# Interface mutations in a nanobody directed at an AB hydrolase-1 domain protein

## The site and the starting nanobody

The most distinctive residue of this site is a glutamate, exposed in a loop of the target directly after a proline. The starting nanobody set two arginines and a tyrosine against it. The target is an AB hydrolase-1 domain-containing protein from Gammaproteobacteria, and the sequence shown may be one domain of a longer protein. The structures and the binding outcomes below all came from computation; none was measured.

Target sequence: MKRTVVLLHGLWMPGLAMHWLAGRLQAAGYDTEVFSYLSVADGPDRAVQALVDKIGTREVDLVAHSLGGLIAMQALREATHLKVGRLVCIGAPLGGSGAASGLLRLPMAALLLGQSAALLREGFPEWTGAAEVGAIAGSVPHGLGALFAGFAGEHDGTVAVDETRLAGLKDHVVIPASHSGLLFSALAAEQTVAFLSTGRFAGQGA

Starting nanobody sequence: DVQLQASGGGSVQAGGSLRLSCVASQNLDSFFAMGWYRQVPGSQRERVALINRRKIYYAGSVEGRFTISRDNAKNSIYLQMNNLKPEDSAVYYCRAVERRDYWGQGTQVTVSS

Here is the predicted structure of the unmutated complex.
Amino acid sequence: MKRTVVLLHGLWMPGLAMHWLAGRLQAAGYDTEVFSYLSVADGPDRAVQALVDKIGTREVDLVAHSLGGLIAMQALREATHLKVGRLVCIGAPLGGSGAASGLLRLPMAALLLGQSAALLREGFPEWTGAAEVGAIAGSVPHGLGALFAGFAGEHDGTVAVDETRLAGLKDHVVIPASHSGLLFSALAAEQTVAFLSTGRFAGQGA
Amino acid sequence: DVQLQASGGGSVQAGGSLRLSCVASQNLDSFFAMGWYRQVPGSQRERVALINRRKIYYAGSVEGRFTISRDNAKNSIYLQMNNLKPEDSAVYYCRAVERRDYWGQGTQVTVSS
């Protein structure tokens, strides 16, 4: 039996943004639930606790966009009892966001990032948990992130490809999509299904 | 195929110093991250130092005493370990991260009172 997939949205995005991707997962035979949280107004601790409570004792997989990936990772670190098999992070700055760091140097910029500013700035040093984590990065540079980050390589307009990498990931893939475009990319949906079913992204060598 | 060769371990009195070396089979810029980990028998392998393109991370127990560094010309990373304590005794492993993790063979560090 396929595990239920819980989907987490990113910063400044309502949970409705995840519905297209949820539909693609449903077409692949997954039951899905969209987890909504107040990305700007809630601190990460409240979002983390709400996610832990939603998962409860169930065995689930997770799919998370942007900030949602950091929330999911934090939840898995803090609540080691959770039974999460696989986590797919889509455009998530798991190692910390240069755009968030650049923005925080400006006066009043915290209003744009909300109470998740520290988590976005810092990310994680590595992943050591039991869940298998895969990351999908976008390479189409659309968005405002370049105004606040000096991107040295490929990026999705908000998050650099290198920011989506983390020691301990099971797999990592780059696809041609912008930050928000990742959520509506057929290729991102296909890669999400592949990782959820096999623990690897498609077309990634042996 | 990535190969990592760790060396420089040995025995030293408490308060002494050692320098570990790890030579990679390819240019260091091809890796997202490289680092040093250690393992005492019966325990899990733990991070000592990790360097990526953005930050260097140290375990709290070694911060201020250990320094990770890179020499791209020699495809090598180093761990300078100063003011060694008996608690630092372990097998030390180097790690390189590309799409996957690659691990070197361990090198034993023994710190005696």

Residues are numbered sequentially along each chain, not by an antibody scheme. The glutamate is E126 of the target. In the starting model, R47 and R95 of the nanobody formed salt bridges with it, and Y37 hydrogen-bonded to it. Around it, Y57 packed on P125, R53 paired with D162, F32 covered R165 and L166, and R99 paired with D171. Each mutant below was compared with the current lead, meaning the best design up to that point.

## The CDR2 tip, the CDR1 aromatic and the E126 contact

The R54W, R95Y mutant looked like a far worse binder than the starting design in the predictions, so the starting design remained the current lead. In CDR2, R54 had hydrogen-bonded to the backbone of G95 and packed on E163; in CDR3, R95 had paired with E126. The model found no reliable placement for either replacement. Both mutations removed a positive charge near a target acid, which probably hurt, but their effects cannot be separated.

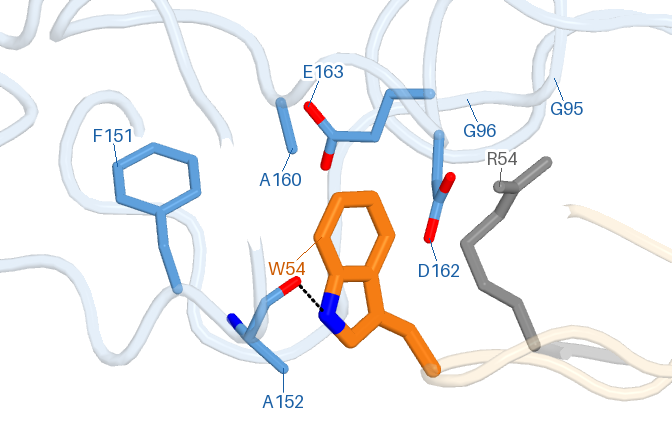
Close-up of R54W, with the old side chain in gray, the new one in orange and target residues including G95, D162 and E163 in blue. In every panel, a dashed line is a polar contact in that particular model; the description keeps to bonds found in a majority of the models.

F32H and Y57L together yielded a binder predicted to grip the target much less firmly than the current lead, which was kept. F32, in CDR1, had packed on R165 and L166, and Y57, in CDR2, on P125. Neither new side chain was placed reliably. Both mutations gave up a large aromatic ring, a plausible cause, though the pair does not show which loss mattered more.

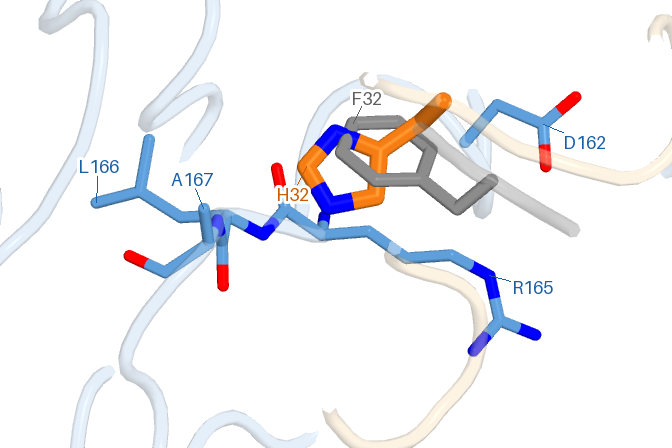
Close-up of F32H beside target residues D162, R165, L166 and A167.

The R53Y mutation was predicted to boost affinity for the target, and the mutant became the current lead. R53, in CDR2, had packed on D162 and formed a salt bridge with it. Y53 gave up that charge pairing but packed on both D162 and E163. The pose also shifted, and R54 exchanged its packing on E163 for a hydrogen bond to the backbone of G150. The broader aromatic contact may have outweighed the lost salt bridge.

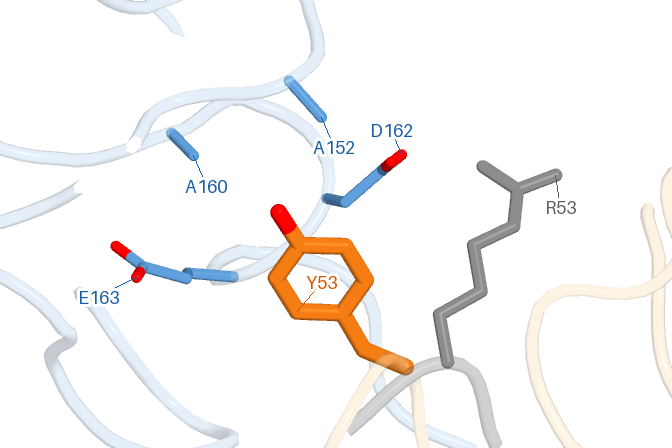
Close-up of R53Y beside target residues A152, A160, D162 and E163.

## The CDR1 aromatic and the inner edge of CDR2

The F32W, Y57H mutant looked like a better binder than the current lead by prediction, and it took over that role. F32 had packed on R165, L166 and A167; W32 packed on R165, L169 and H172 instead. H57 still packed on P125 but lost the hydrogen bond that Y57 had made to the backbone of E122. The larger aromatic surface at position 32 is a reasonable explanation, although the two mutations were never tested apart.

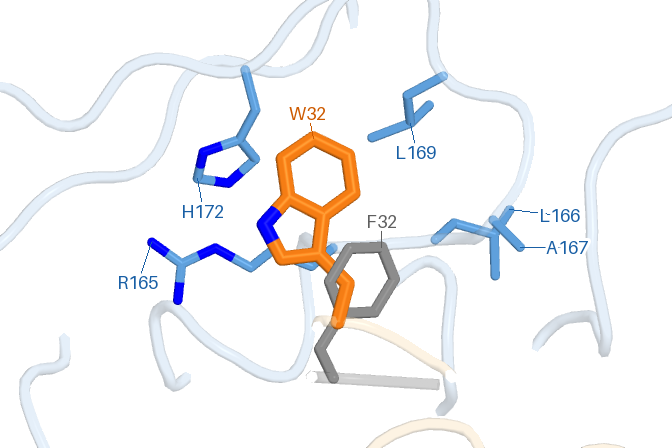
Close-up of F32W beside target residues R165, L166, L169 and H172.

N52R and E98N together yielded a binder predicted to grip the target far more firmly than the current lead, and this mutant was carried forward. N52, in CDR2, had hydrogen-bonded to the backbone of P125. R52 reached the backbone of G95, D162 and R165 and packed on G95. Position 98, in CDR3, had no steady target contact before or after. The longer, hydrogen-bonding arginine is the likelier source of the gain, but no mutant isolated it from E98N.

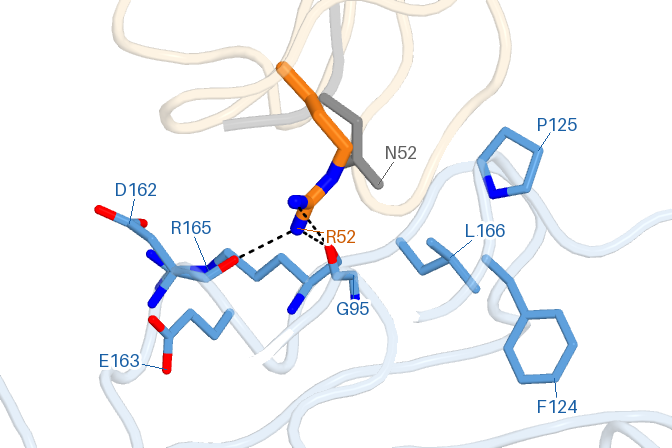
Close-up of N52R beside target residues G95, P125, D162 and R165.

## The CDR1 aromatic, CDR3 and the acidic helix

The W32Q, V97N mutations were predicted to compromise affinity severely, and the current lead stood. W32 had packed on R165, L169 and H172, while V97, in CDR3, had packed on A167. Neither replacement had a reliable placement. Both mutations put a polar amide where a nonpolar side chain had been, which probably weakened packing, but the share of each is unknown.

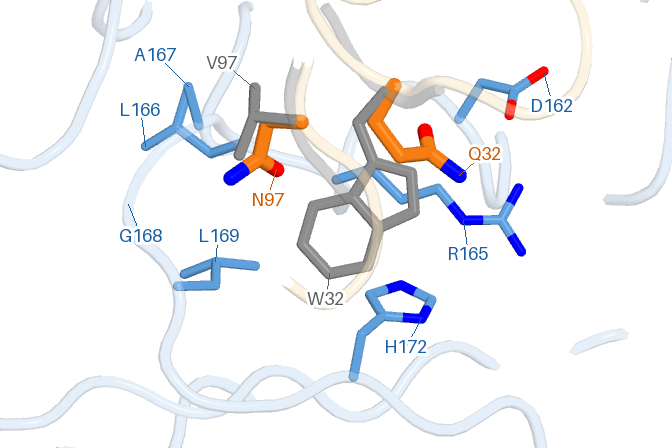
Close-up of W32Q and V97N, laid onto the earlier design's pose, beside target residues R165, A167, L169 and H172.

The Y53R mutant looked like a worse binder than the current lead in the model, so it was not carried forward. Y53 had packed on A160, D162 and E163; R53 made only slight contact with A152 and D162. W32 gained packing on L166, and K55 gained hydrogen bonds to the backbone of G95 and E122. In exchange, R52 lost its contacts with G95, and R54 its hydrogen bond to the backbone of G150. Losing the aromatic contact probably cost more than the new bonds returned.

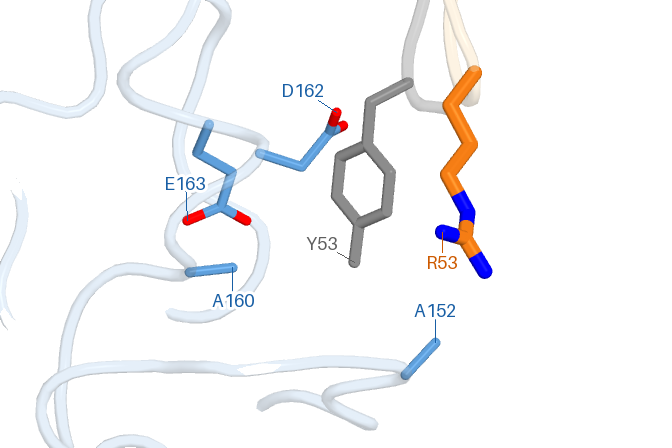
Close-up of Y53R beside target residues A152, A160, D162 and E163.

W32E and A33V together yielded a binder predicted to grip the target much less firmly than the current lead, which was retained. Before the change, W32 had packed on R165, L169 and H172, and its CDR1 neighbor A33 had touched A167 lightly. The model placed neither new side chain reliably. Glutamate could in principle attract R165, but it lacks the aromatic surface of tryptophan, a likely handicap. The accompanying A33V leaves the cause open.

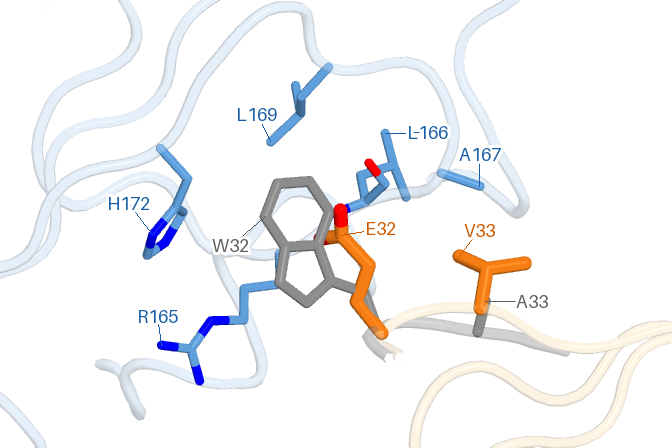
Close-up of W32E and A33V, laid onto the earlier design's pose, beside target residues R165, A167, L169 and H172.

## The CDR2 base beside P125 and E126

The L50G mutation was predicted to compromise affinity severely, leaving the current lead in place. L50 had made only light contact with P125 and E126, and G50 made none that was steady. Y53 gained a hydrogen bond to the backbone of A152, while K55 lost its packing on G95. Glycine has no side chain to fill the space left by leucine, but the modest change in contacts does not fully explain so large a drop.

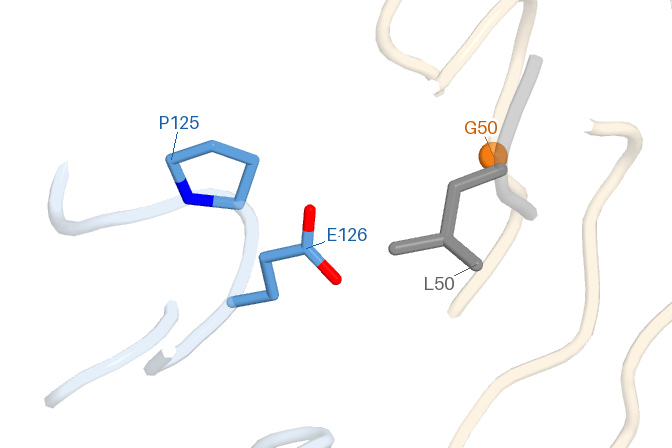
Close-up of L50G beside target residues P125 and E126.

The L50Y, K55D mutant looked like a far worse binder than the current lead, according to the predictions, and was set aside. L50 had lightly touched P125 and E126; K55, also in CDR2, had packed on G95 and hydrogen-bonded to the backbone of R121. Neither replacement was placed reliably. K55D reversed a charge near the acidic E122 and E126, a probable liability, though L50Y may have contributed.

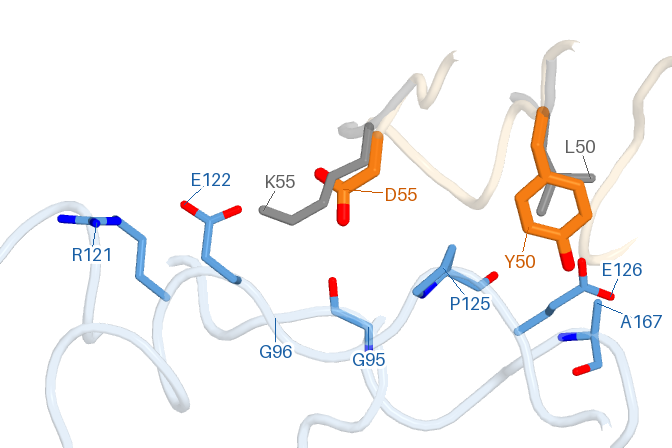
Close-up of L50Y and K55D, laid onto the earlier design's pose, beside target residues G95, R121, P125 and E126.

L50F and R95M together yielded a binder predicted to grip the target much less firmly than the current lead, which did not change. L50 had touched P125 and E126 lightly, and R95 had formed a salt bridge with E126. No reliable placement emerged for either new side chain. Methionine carries no charge to pair with E126, which probably mattered, but the contribution of L50F is unresolved.

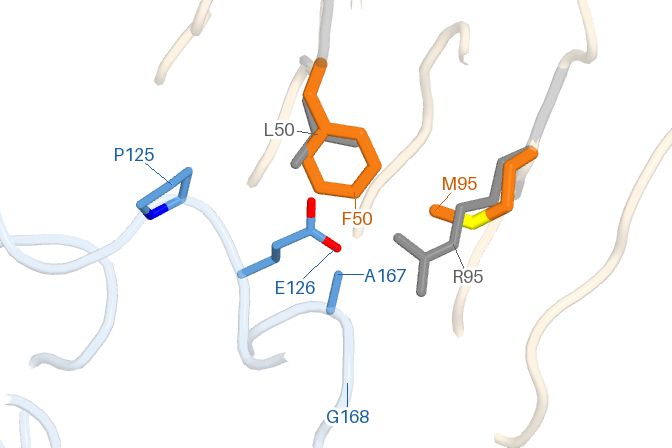
Close-up of L50F and R95M, laid onto the earlier design's pose, beside target residues P125, E126 and A167.

## The CDR2 tip and the CDR3 arginine

The Y53S, R54V mutations were predicted to compromise affinity severely, and the current lead was kept. Y53 had packed on A160, D162 and E163, whereas S53 only grazed D162. R54 had hydrogen-bonded to the backbone of G150, and V54 made no steady contact. R52 and K55 also lost contacts at G95, although K55 gained a hydrogen bond to the backbone of E122. Two smaller side chains with less reach probably loosened the loop's hold, with the blame shared between them.

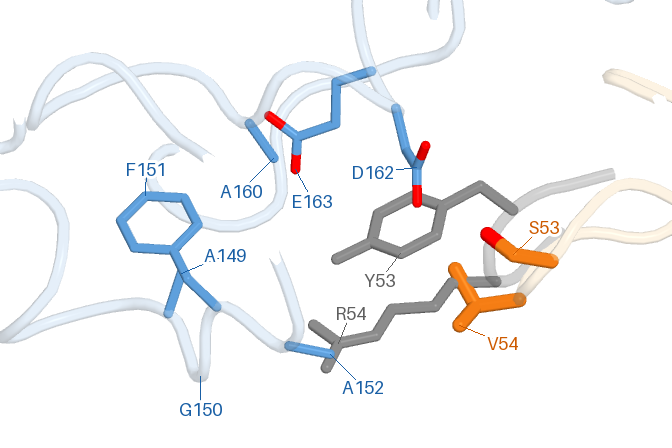
Close-up of Y53S and R54V beside target residues G150, A160, D162 and E163.

The R99Y mutant looked like a worse binder than the current lead in the computed comparison, and it was not adopted. R99, in CDR3, had formed a salt bridge with D171 and hydrogen bonds to Q204 and the backbone of H172. Y99 kept the bond to the H172 backbone and packed on that residue, but lost the other two contacts. Tyrosine's lack of positive charge opposite D171 is the simplest explanation.

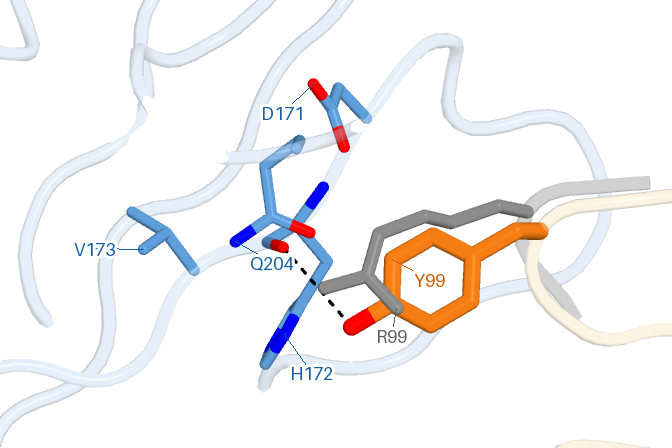
Close-up of R99Y beside target residues D171, H172, V173 and Q204.

A33N and Y53R together yielded a binder predicted to grip the target much less firmly than the current lead, which remained the reference. N33 packed on A167, which A33 had only touched, and R53 packed on D162 and formed a salt bridge with it. L50 gained packing on P125. However, Y53's contacts with A160 and E163 disappeared, as did R52's with G95 and R54's with G150. The salt bridge apparently did not compensate for these losses, though A33N may also have done harm.

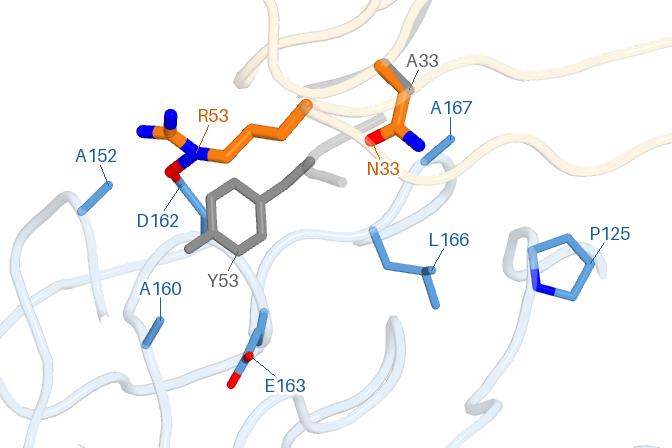
Close-up of A33N and Y53R beside target residues A160, D162, E163 and A167.

The R99W mutation was predicted to compromise affinity severely, so the current lead was unchanged. It replaced the same arginine that had engaged D171, Q204 and the backbone of H172, and the model found no reliable placement for W99. Tryptophan is bulky and uncharged, so it probably could not stand in for arginine beside D171.

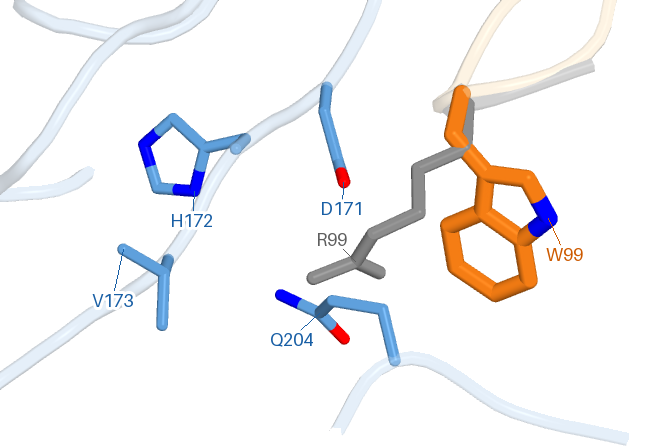
Close-up of R99W beside target residues D171, H172, V173 and Q204.

The L50Y, R99I mutant looked like a worse binder than the current lead by prediction, and the lead was kept. Y50 packed on P125 and hydrogen-bonded to its backbone, where L50 had made only light contact. I99 packed on K170 and D171 but lost the salt bridge and hydrogen bonds of R99, while W32 gained packing on L166. An uncharged side chain opposite D171 probably outweighed the gains, although L50Y cannot be cleared.

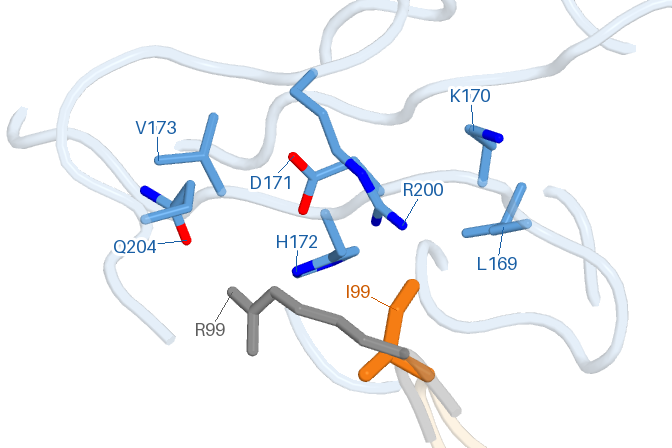
Close-up of R99I beside target residues K170, D171, H172 and Q204.

## The complete interface

The best design overall was the N52R, E98N mutant, which also carried R53Y, F32W and Y57H. It was predicted to bind far better than the starting nanobody.

Final nanobody sequence: DVQLQASGGGSVQAGGSLRLSCVASQNLDSFWAMGWYRQVPGSQRERVALIRYRKIHYAGSVEGRFTISRDNAKNSIYLQMNNLKPEDSAVYYCRAVNRRDYWGQGTQVTVSS

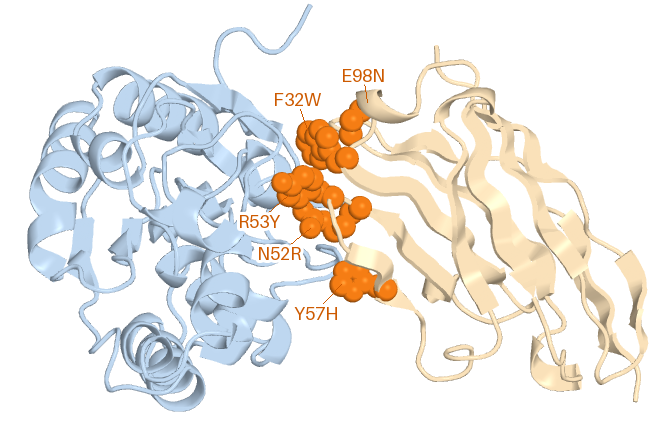
The whole final complex, with the target in pale blue, the nanobody in pale orange and the side chains that differ from the start as orange spheres.

## What this target wants from a binder

The predictions favor a large aromatic side chain at position 32, where tryptophan lay against R165, L169 and H172. Histidine, glutamine and glutamate there all accompanied large losses, though always with a second mutation. At position 53 they favor tyrosine against A160, D162 and E163. Arginine was worse there even when it paired with D162, and serine fared badly alongside R54V.

Positive charge is favored at three places. R99 faces D171, and tyrosine and tryptophan were each worse there on their own. R95 faces E126, and its neutral replacements failed only in paired mutants. R52 reaches several backbone positions, but its apparent benefit arrived together with E98N. R54 and K55 also look worth keeping, on weaker evidence, since each was changed only alongside another residue. R47 and Y37 contact E126 in the final model but were never varied.

Near P125, leucine at position 50 is favored over glycine, and the larger aromatics tried there never appeared in an improved design. Histidine at position 57 was compatible with a gain. Overall, the predictions advise against removing positive charge opposite E126 or D171, replacing the aromatic at 32 with a polar or acidic residue, and trading Y53 for a salt bridge.